How does a small binder hold on to a surface where positive and negative charges crowd around exposed aromatic rings? Charged groups give up water reluctantly unless they find a partner, while rings need a neighbour of matching shape. This is the problem posed by a site on a bacterial DUF427 domain-containing protein, approached here with a nanobody. The structures and outcomes that follow all come from computational predictions of the interface, and none is measured.

The target sequence is MPRAIWNGRVIAESDDTVVVEGNHYFPRDAVRSEYLRASEKHTICVWKGRASYFSLQAEDERAEDAAWFYPKPFRPAARIGGRVAFGSGITIGE

The starting nanobody is QVQLVESGGGLVQVGGSLRLSCVVSGSYSSVYIIGWYRQAPGKRREMVADITSDGYISYAGSVKGRFTISRDNAKKTSYLQMNNVKPEDTGVYYCRLATRYDYWGQGTQVTVSS

Here is the predicted structure of the unmutated complex.
Amino acid sequence: MPRAIWNGRVIAESDDTVVVEGNHYFPRDAVRSEYLRASEKHTICVWKGRASYFSLQAEDERAEDAAWFYPKPFRPAARIGGRVAFGSGITIGE
Amino acid sequence: QVQLVESGGGLVQVGGSLRLSCVVSGSYSSVYIIGWYRQAPGKRREMVADITSDGYISYAGSVKGRFTISRDNAKKTSYLQMNNVKPEDTGVYYCRLATRYDYWGQGTQVTVSS
Repeated sequence: MPRAIWNGRVIAESDDTVVVEGNHYFPRDAVRSEYLRASEKHTICVWKGRASYFSLQAEDERAEDAAWFYPKPFRPAARIGGRVAFGSGITIGE
Repeated sequence: QVQLVESGGGLVQVGGSLRLSCVVSGSYSSVYIIGWYRQAPGKRREMVADITSDGYISYAGSVKGRFTISRDNAKKTSYLQMNNVKPEDTGVYYCRLATRYDYWGQGTQVTVSS
């Protein structure tokens, strides 16, 4: 079962992830939302669409813009719509 | 400085409806997530629904199709419309505002009776 681990904390866990370009995309409800904080960051991928970001926060620890999702993906990326992926500093274990 | 006050909780019959409100006061970032969590006795607090400041709405699978989250920006208020309530919806419902910082209300009890 894939788990996203950040600083020893399991922040997402699901058997229902979609892997795209080496990134595990977790169902939104598999993410422990208490660790999420709002971010203004957006990026554009030519085939996935516009990504929105969250930062991670727990106590004194913070990872800026360490999570992203595509709320309205382009059709080739429809299966990751609304799912959350994690970046540097987050380890995917199984 | 930021305060969240929930209201509208109470006793509701199975299959019934209830509307919760969360009024946010104080000064906070225009970039935020506002949402609702719930906690039953002995269980982990779980996300029910939230809205980002740019309008993206998410629901927990257990409430999708039955609950609707909305907001009124002029009133700084978030609403959770609970329809077709089930016994498993019983718990304390908390409003959460997540900016760079995390703010929680004190909660409002919802009890679903048969």

Residues are numbered sequentially along each chain, not by an antibody scheme. Each variant makes one substitution in the working design, the best binder so far, and is compared with it.

Q: Would you expect D102W, in the binder's CDR3 loop, to loosen its hold on the target?

A: Yes, the predicted hold is far looser. D102 lies against the target's R37 and forms a salt bridge with it. With tryptophan there, the binder has no reliably predicted placement, so the new contacts cannot be read. Losing the charge, adding a bulky ring, or both could be responsible. D102 stays.

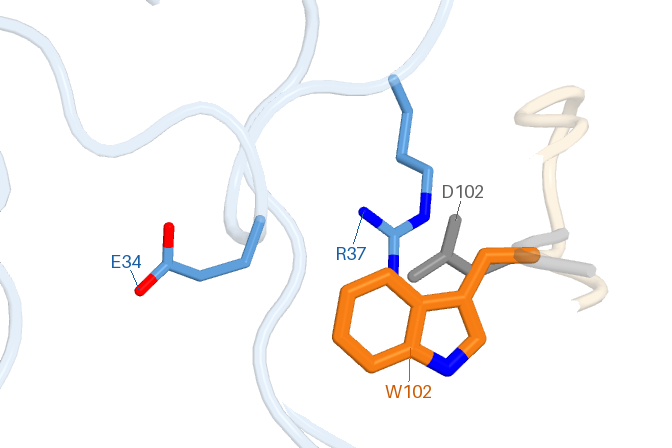
D102W is shown near the target's E34 and R37, with the old side chain in gray, the new one in orange and target residues in blue. Throughout, dashed lines are the polar contacts of just the one model drawn; some don't hold up in repeat predictions, and the text doesn't count them.

Q: Does the Y101D variant, one position earlier in CDR3, lose or gain predicted affinity?

A: It gains predicted affinity. Both tyrosine and aspartate only graze the target's R37, so the contacts do not explain the gain. An acid near an arginine might help, as might the removal of a large ring, and this variant cannot separate the two. Y101D enters the working design.

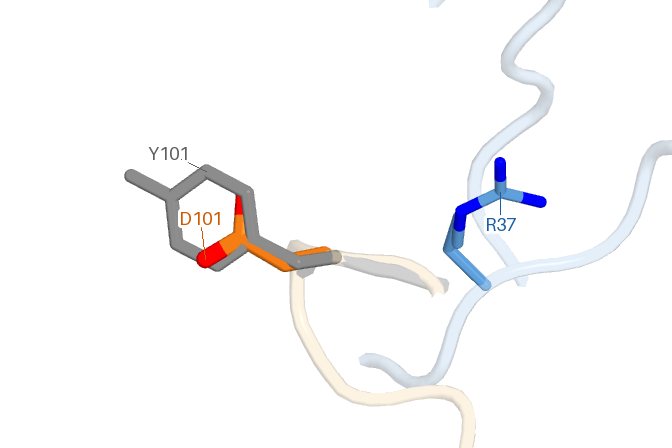
Y101D is shown with the target's R37.

Q: In the computational model, does Y32V in CDR1 tighten or loosen the complex?

A: It loosens the modelled complex. Either side chain merely brushes the target's A38. The binder even picks up contacts elsewhere: its I33 meets target L36, its T52 meets target F54, and its D54 hydrogen-bonds to target S52. None of this accounts for the loss, though tyrosine may help support the loop's shape. Y32 stays.

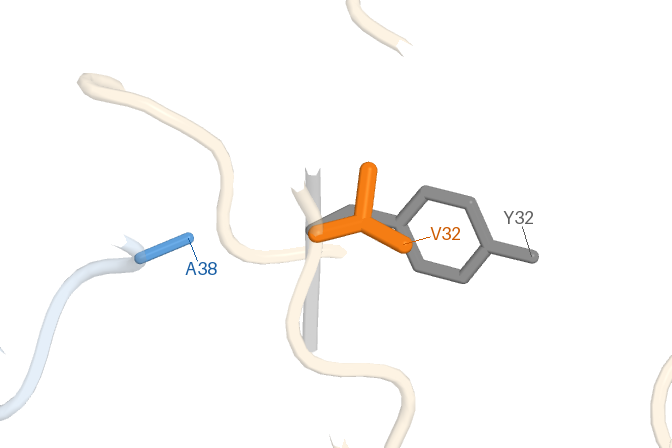
Y32V is shown with the target's A38.

Q: Would you expect the charge reversal R100D in CDR3 to weaken binding?

A: Yes, predicted binding is weaker. R100 forms a salt bridge with the target's E64 but also rests against the like-charged R62. Aspartate bridges to R62 instead and gives up E64. Although binder I33 gains contact with target L36, the backbone hydrogen bond between binder T99 and target A38 disappears. The new charge pair may come at the cost of the loop's fit, and R100 stays.

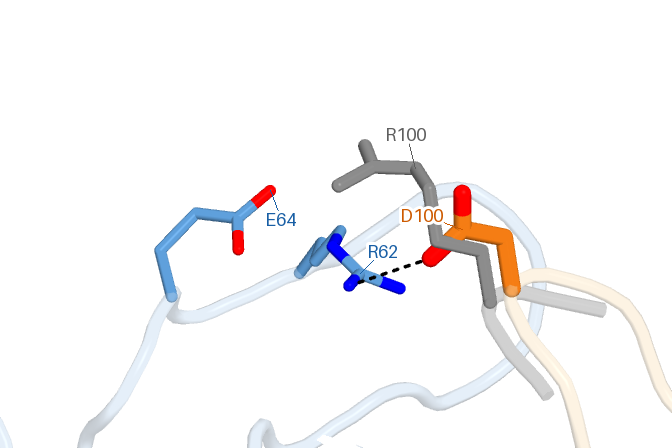
R100D is shown with the target's R62 and E64.

Q: Can you tell whether R100G, which removes that side chain altogether, loses or gains affinity?

A: It loses a great deal of predicted affinity. Glycine makes a backbone hydrogen bond to the target's R62, but the side-chain packing there and the salt bridge to E64 are gone. Relief from the neighbouring positive charge seems to be poor compensation, and glycine may also make the loop too flexible. The substitution is dropped.

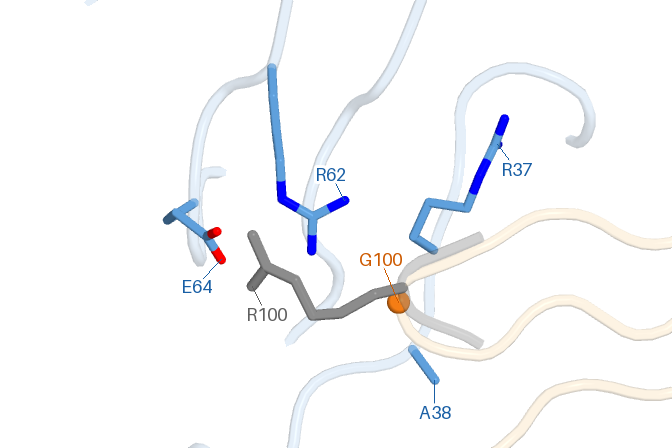
R100G is shown with the target's R37, A38, R62 and E64.

Q: Does R100V, with its short hydrophobic side chain, tighten or loosen the modelled complex?

A: The modelled complex loosens. Valine makes only glancing contact with the target's R37 and R62 and cannot pair with E64. Binder S58 gains contact with target R28, but the backbone bond from binder T99 to target A38 is lost again. A short, branched group seems poorly suited to these long, charged neighbours, so arginine remains.

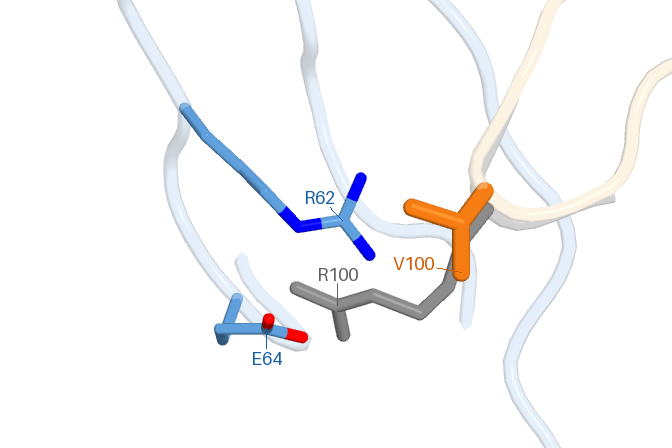
R100V is shown with the target's R62 and E64.

Q: Would you expect S58W, in CDR2, to loosen the binder's hold?

A: No, it tightens the predicted hold. Serine scarcely reaches the target's R28, whereas tryptophan settles against R28, F54 and F69 and hydrogen-bonds to the backbone of G82. An indole suits such a spot, with a broad face for arginine and aromatic neighbours and an NH to donate.

The surroundings adjust too. Binder Y37 gains hydrogen bonds to target R28 and S33, and binder M47 shifts from S33 to R28. Binder I33 loses contact with target R37, and binder R96 loses its bond to the backbone of target E34. S58W joins Y101D in the working design.

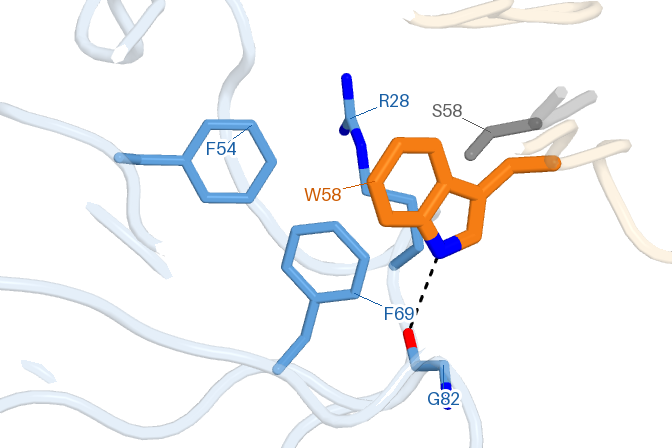
S58W is shown with the target's R28, F54, F69 and G82.

Q: Does the W58Q variant lose or gain predicted affinity against this working design?

A: Predicted affinity falls sharply. Glutamine still lies against the target's R28 and finds a hydrogen bond to S33, but leaves F54, F69 and G82. Binder Y37 also loses its bond to target R28, amid other shifts in CDR1 and CDR2. New polar contacts apparently cannot replace the ring's coverage of the aromatic patch. W58 stays.

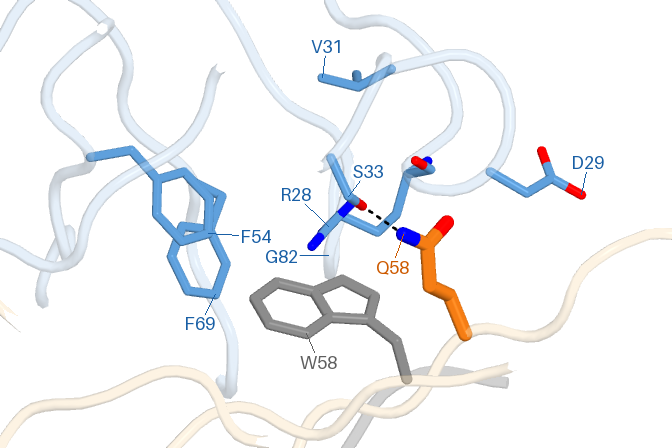
W58Q is shown with the target's R28, D29, V31, S33, F54, F69 and G82.

Q: In the model, does D54S in CDR2 tighten or loosen the complex?

A: Neither; the modelled complex is about as tight as before. The binder's D54 only skims the target's H42, and serine makes no consistent contact. This position seems to lie at the rim, where the acid contributes little. The working design keeps D54.

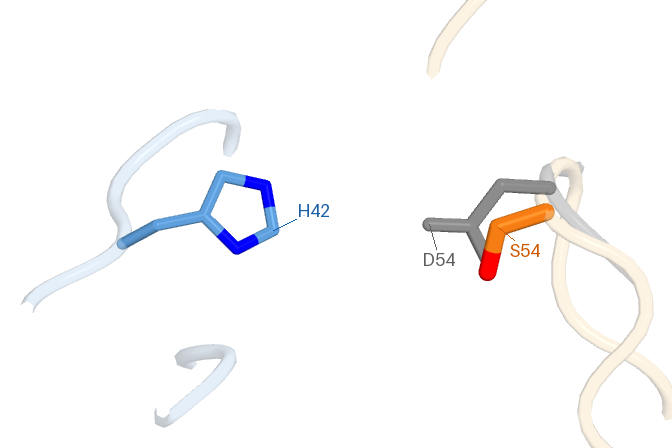
D54S is shown with the target's H42.

Q: Would you expect Y56S, also in CDR2, to weaken binding?

A: Yes, predicted binding is much weaker. Tyrosine spreads across the target's F69, P71 and G82, while serine retains only F69. Binder Y37 also loses its hydrogen bonds to target R28 and S33. The ring probably covers this largely nonpolar surface and helps seat the rest of the binder. Y56 stays.

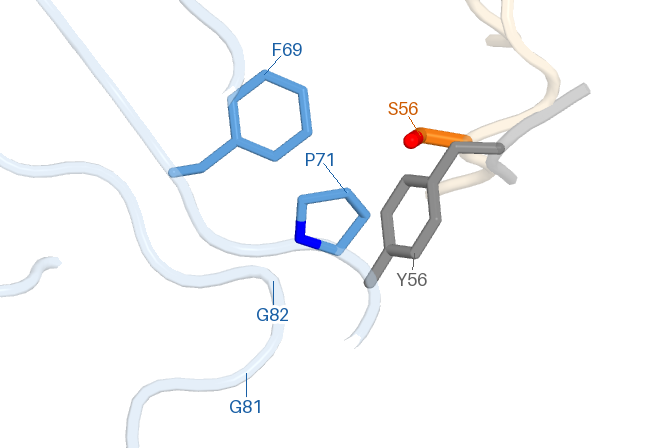
Y56S is shown with the target's F69, P71, G81 and G82.

Q: Would you say that R100K in CDR3 loses or gains affinity?

A: Predicted affinity is about the same. Lysine makes a backbone hydrogen bond to the target's R62 but lacks arginine's salt bridge to E64, and binder V31 loses contact with target S39. That particular bridge therefore seems dispensable. Since aspartate, glycine and valine all fared worse in the earlier working design, length, positive charge or both may be what counts. R100 is retained.

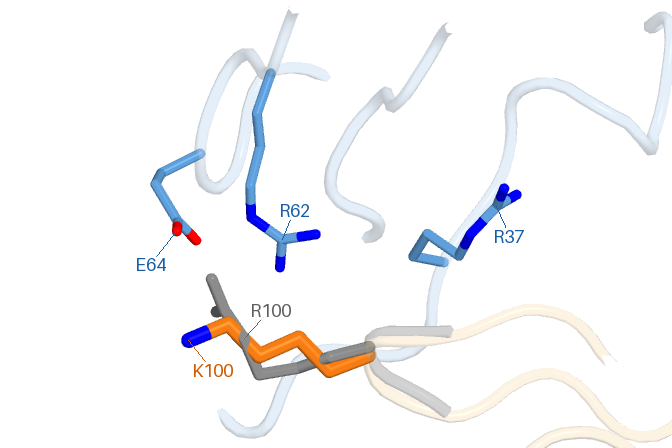
R100K is shown with the target's R37, R62 and E64.

Q: Does V31I in CDR1 tighten or loosen the modelled complex?

A: It leaves the modelled complex essentially as tight. Valine and isoleucine both rest against the target's S39 and E40. The extra carbon finds no new partner on this polar loop, which may be why it adds nothing clear. The binder keeps V31.

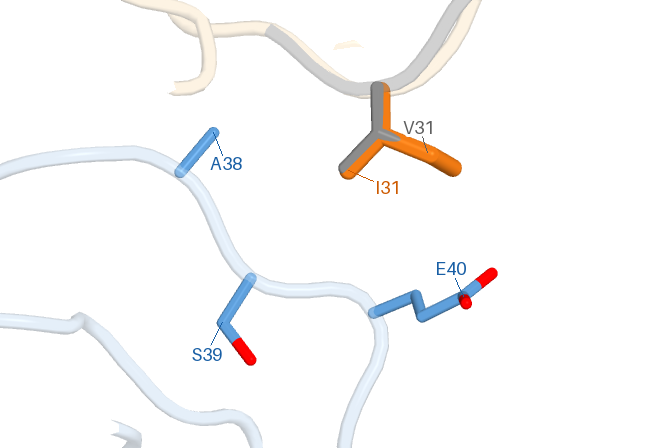
V31I is shown with the target's A38, S39 and E40.

Q: Would you expect W58N, back in CDR2, to loosen the hold?

A: Yes, the predicted hold loosens. Of tryptophan's target partners, asparagine keeps R28 and loses F54, F69 and G82, while binder Y37 loses its bonds to target R28 and S33. Binder K64 gains a salt bridge with target D29, and binder R96 regains its bond to the backbone of target E34, which may explain why the loss is smaller than with glutamine. Neither amide matches the ring, so W58 stays.

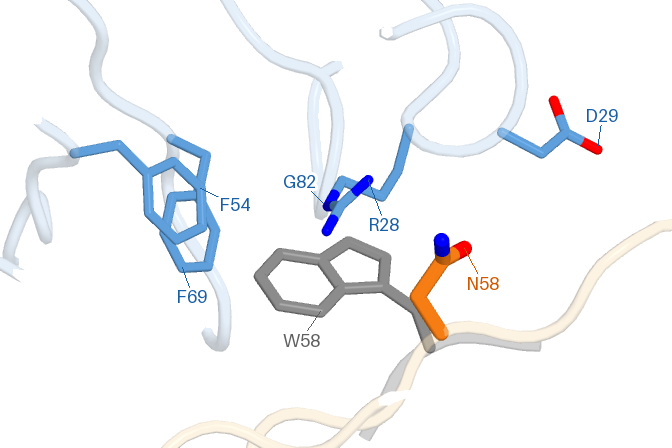
W58N is shown with the target's R28, D29, F54, F69 and G82.

Q: Does the D101N variant, which removes a CDR3 charge, lose or gain predicted affinity?

A: There is no clear predicted gain or loss. Asparagine resembles aspartate in shape and grazes the target's R37 in the same way. This suggests that the benefit of Y101D does not depend on negative charge. D101 remains.

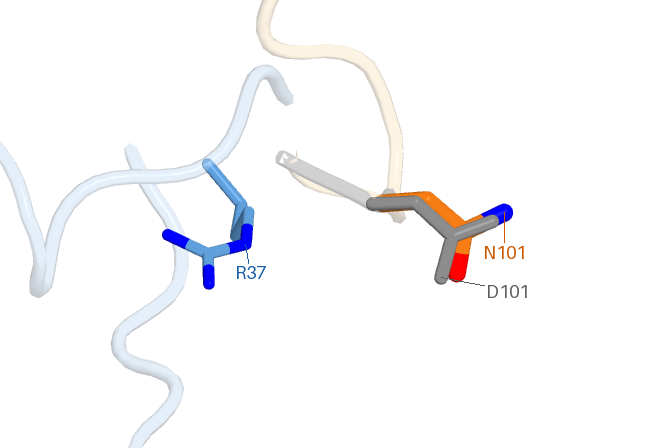
D101N is shown with the target's R37.

Q: In the model, does reversing that charge with D101K tighten or loosen the complex?

A: Neither; modelled binding is about unchanged. Lysine, too, has only a faint contact with the target's R37. With negative, neutral and positive residues faring alike, the earlier gain more plausibly comes from removing tyrosine, though the contacts do not show why. The working design keeps D101.

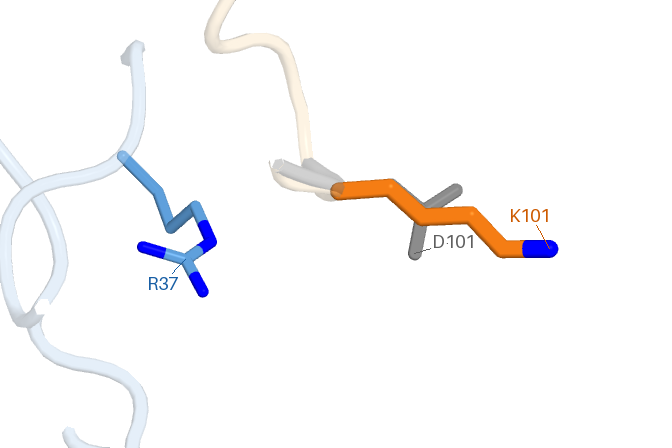
D101K is shown with the target's R37.

Q: Would you expect Y56V in CDR2 to weaken binding?

A: Yes, predicted binding weakens greatly. Valine keeps contact with the target's P71 but loses F69 and G82, and binder Y37 again loses its bond to target R28. Serine and valine each retain only part of tyrosine's footprint, so a broad ring appears to matter more than hydrophobicity alone. Y56 stays.

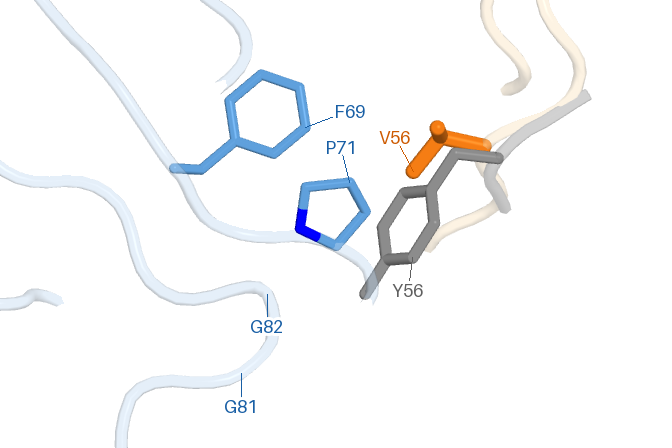
Y56V is shown with the target's F69, P71, G81 and G82.

Q: Can you tell whether I33T, in CDR1, loses or gains affinity?

A: It gains predicted affinity. Isoleucine sits against the target's A38 and F54, whereas the smaller, more polar threonine only brushes them, and binder Y37 loses its hydrogen bond to target S33. These thinner contacts do not explain the gain, although less bulk might let neighbouring residues settle more comfortably. I33T is carried forward.

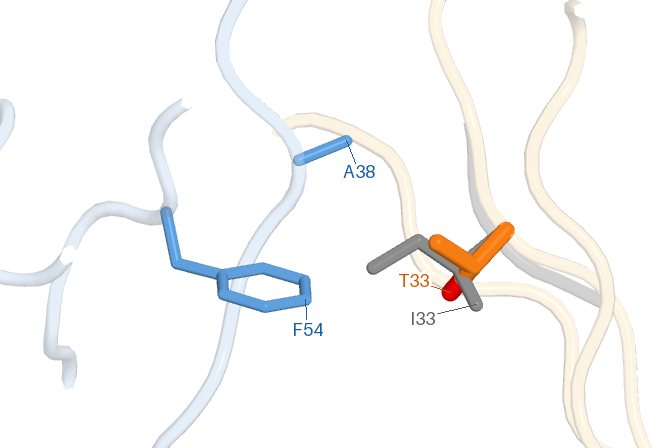
I33T is shown with the target's A38 and F54.

The best design overall combines Y101D, S58W and I33T. It is predicted to bind far better than the starting nanobody, with a confidently modelled interface.

Its sequence is QVQLVESGGGLVQVGGSLRLSCVVSGSYSSVYTIGWYRQAPGKRREMVADITSDGYIWYAGSVKGRFTISRDNAKKTSYLQMNNVKPEDTGVYYCRLATRDDYWGQGTQVTVSS

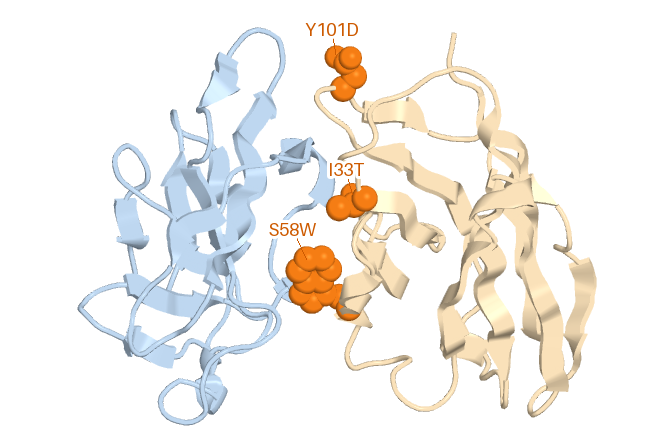
The whole final complex is shown with the target in pale blue, the binder in pale orange and the side chains that differ from the start as orange spheres.

For this target, the predictions favor large aromatic side chains in CDR2: W58 against the target's R28, F54 and F69, bonded to the G82 backbone, and Y56 across its F69, P71 and G82. In CDR3 they favor aspartate at 102, paired with target R37, and a long, positive residue at 100, near target R62 and E64. The final model also has binder D50 and Y37 engaging target R28, and binder R96 and T99 bonding to the target's backbone, although these positions are not tested by substitution.

Elsewhere on the binder, the predictions prefer threonine to isoleucine at 33, and a polar residue of any charge to tyrosine at 101. They are indifferent to the modest changes tried at 31 and 54. They advise against giving up the rings at 56 and 58, replacing Y32 with valine, putting a short side chain or glycine at 100, and placing tryptophan at 102.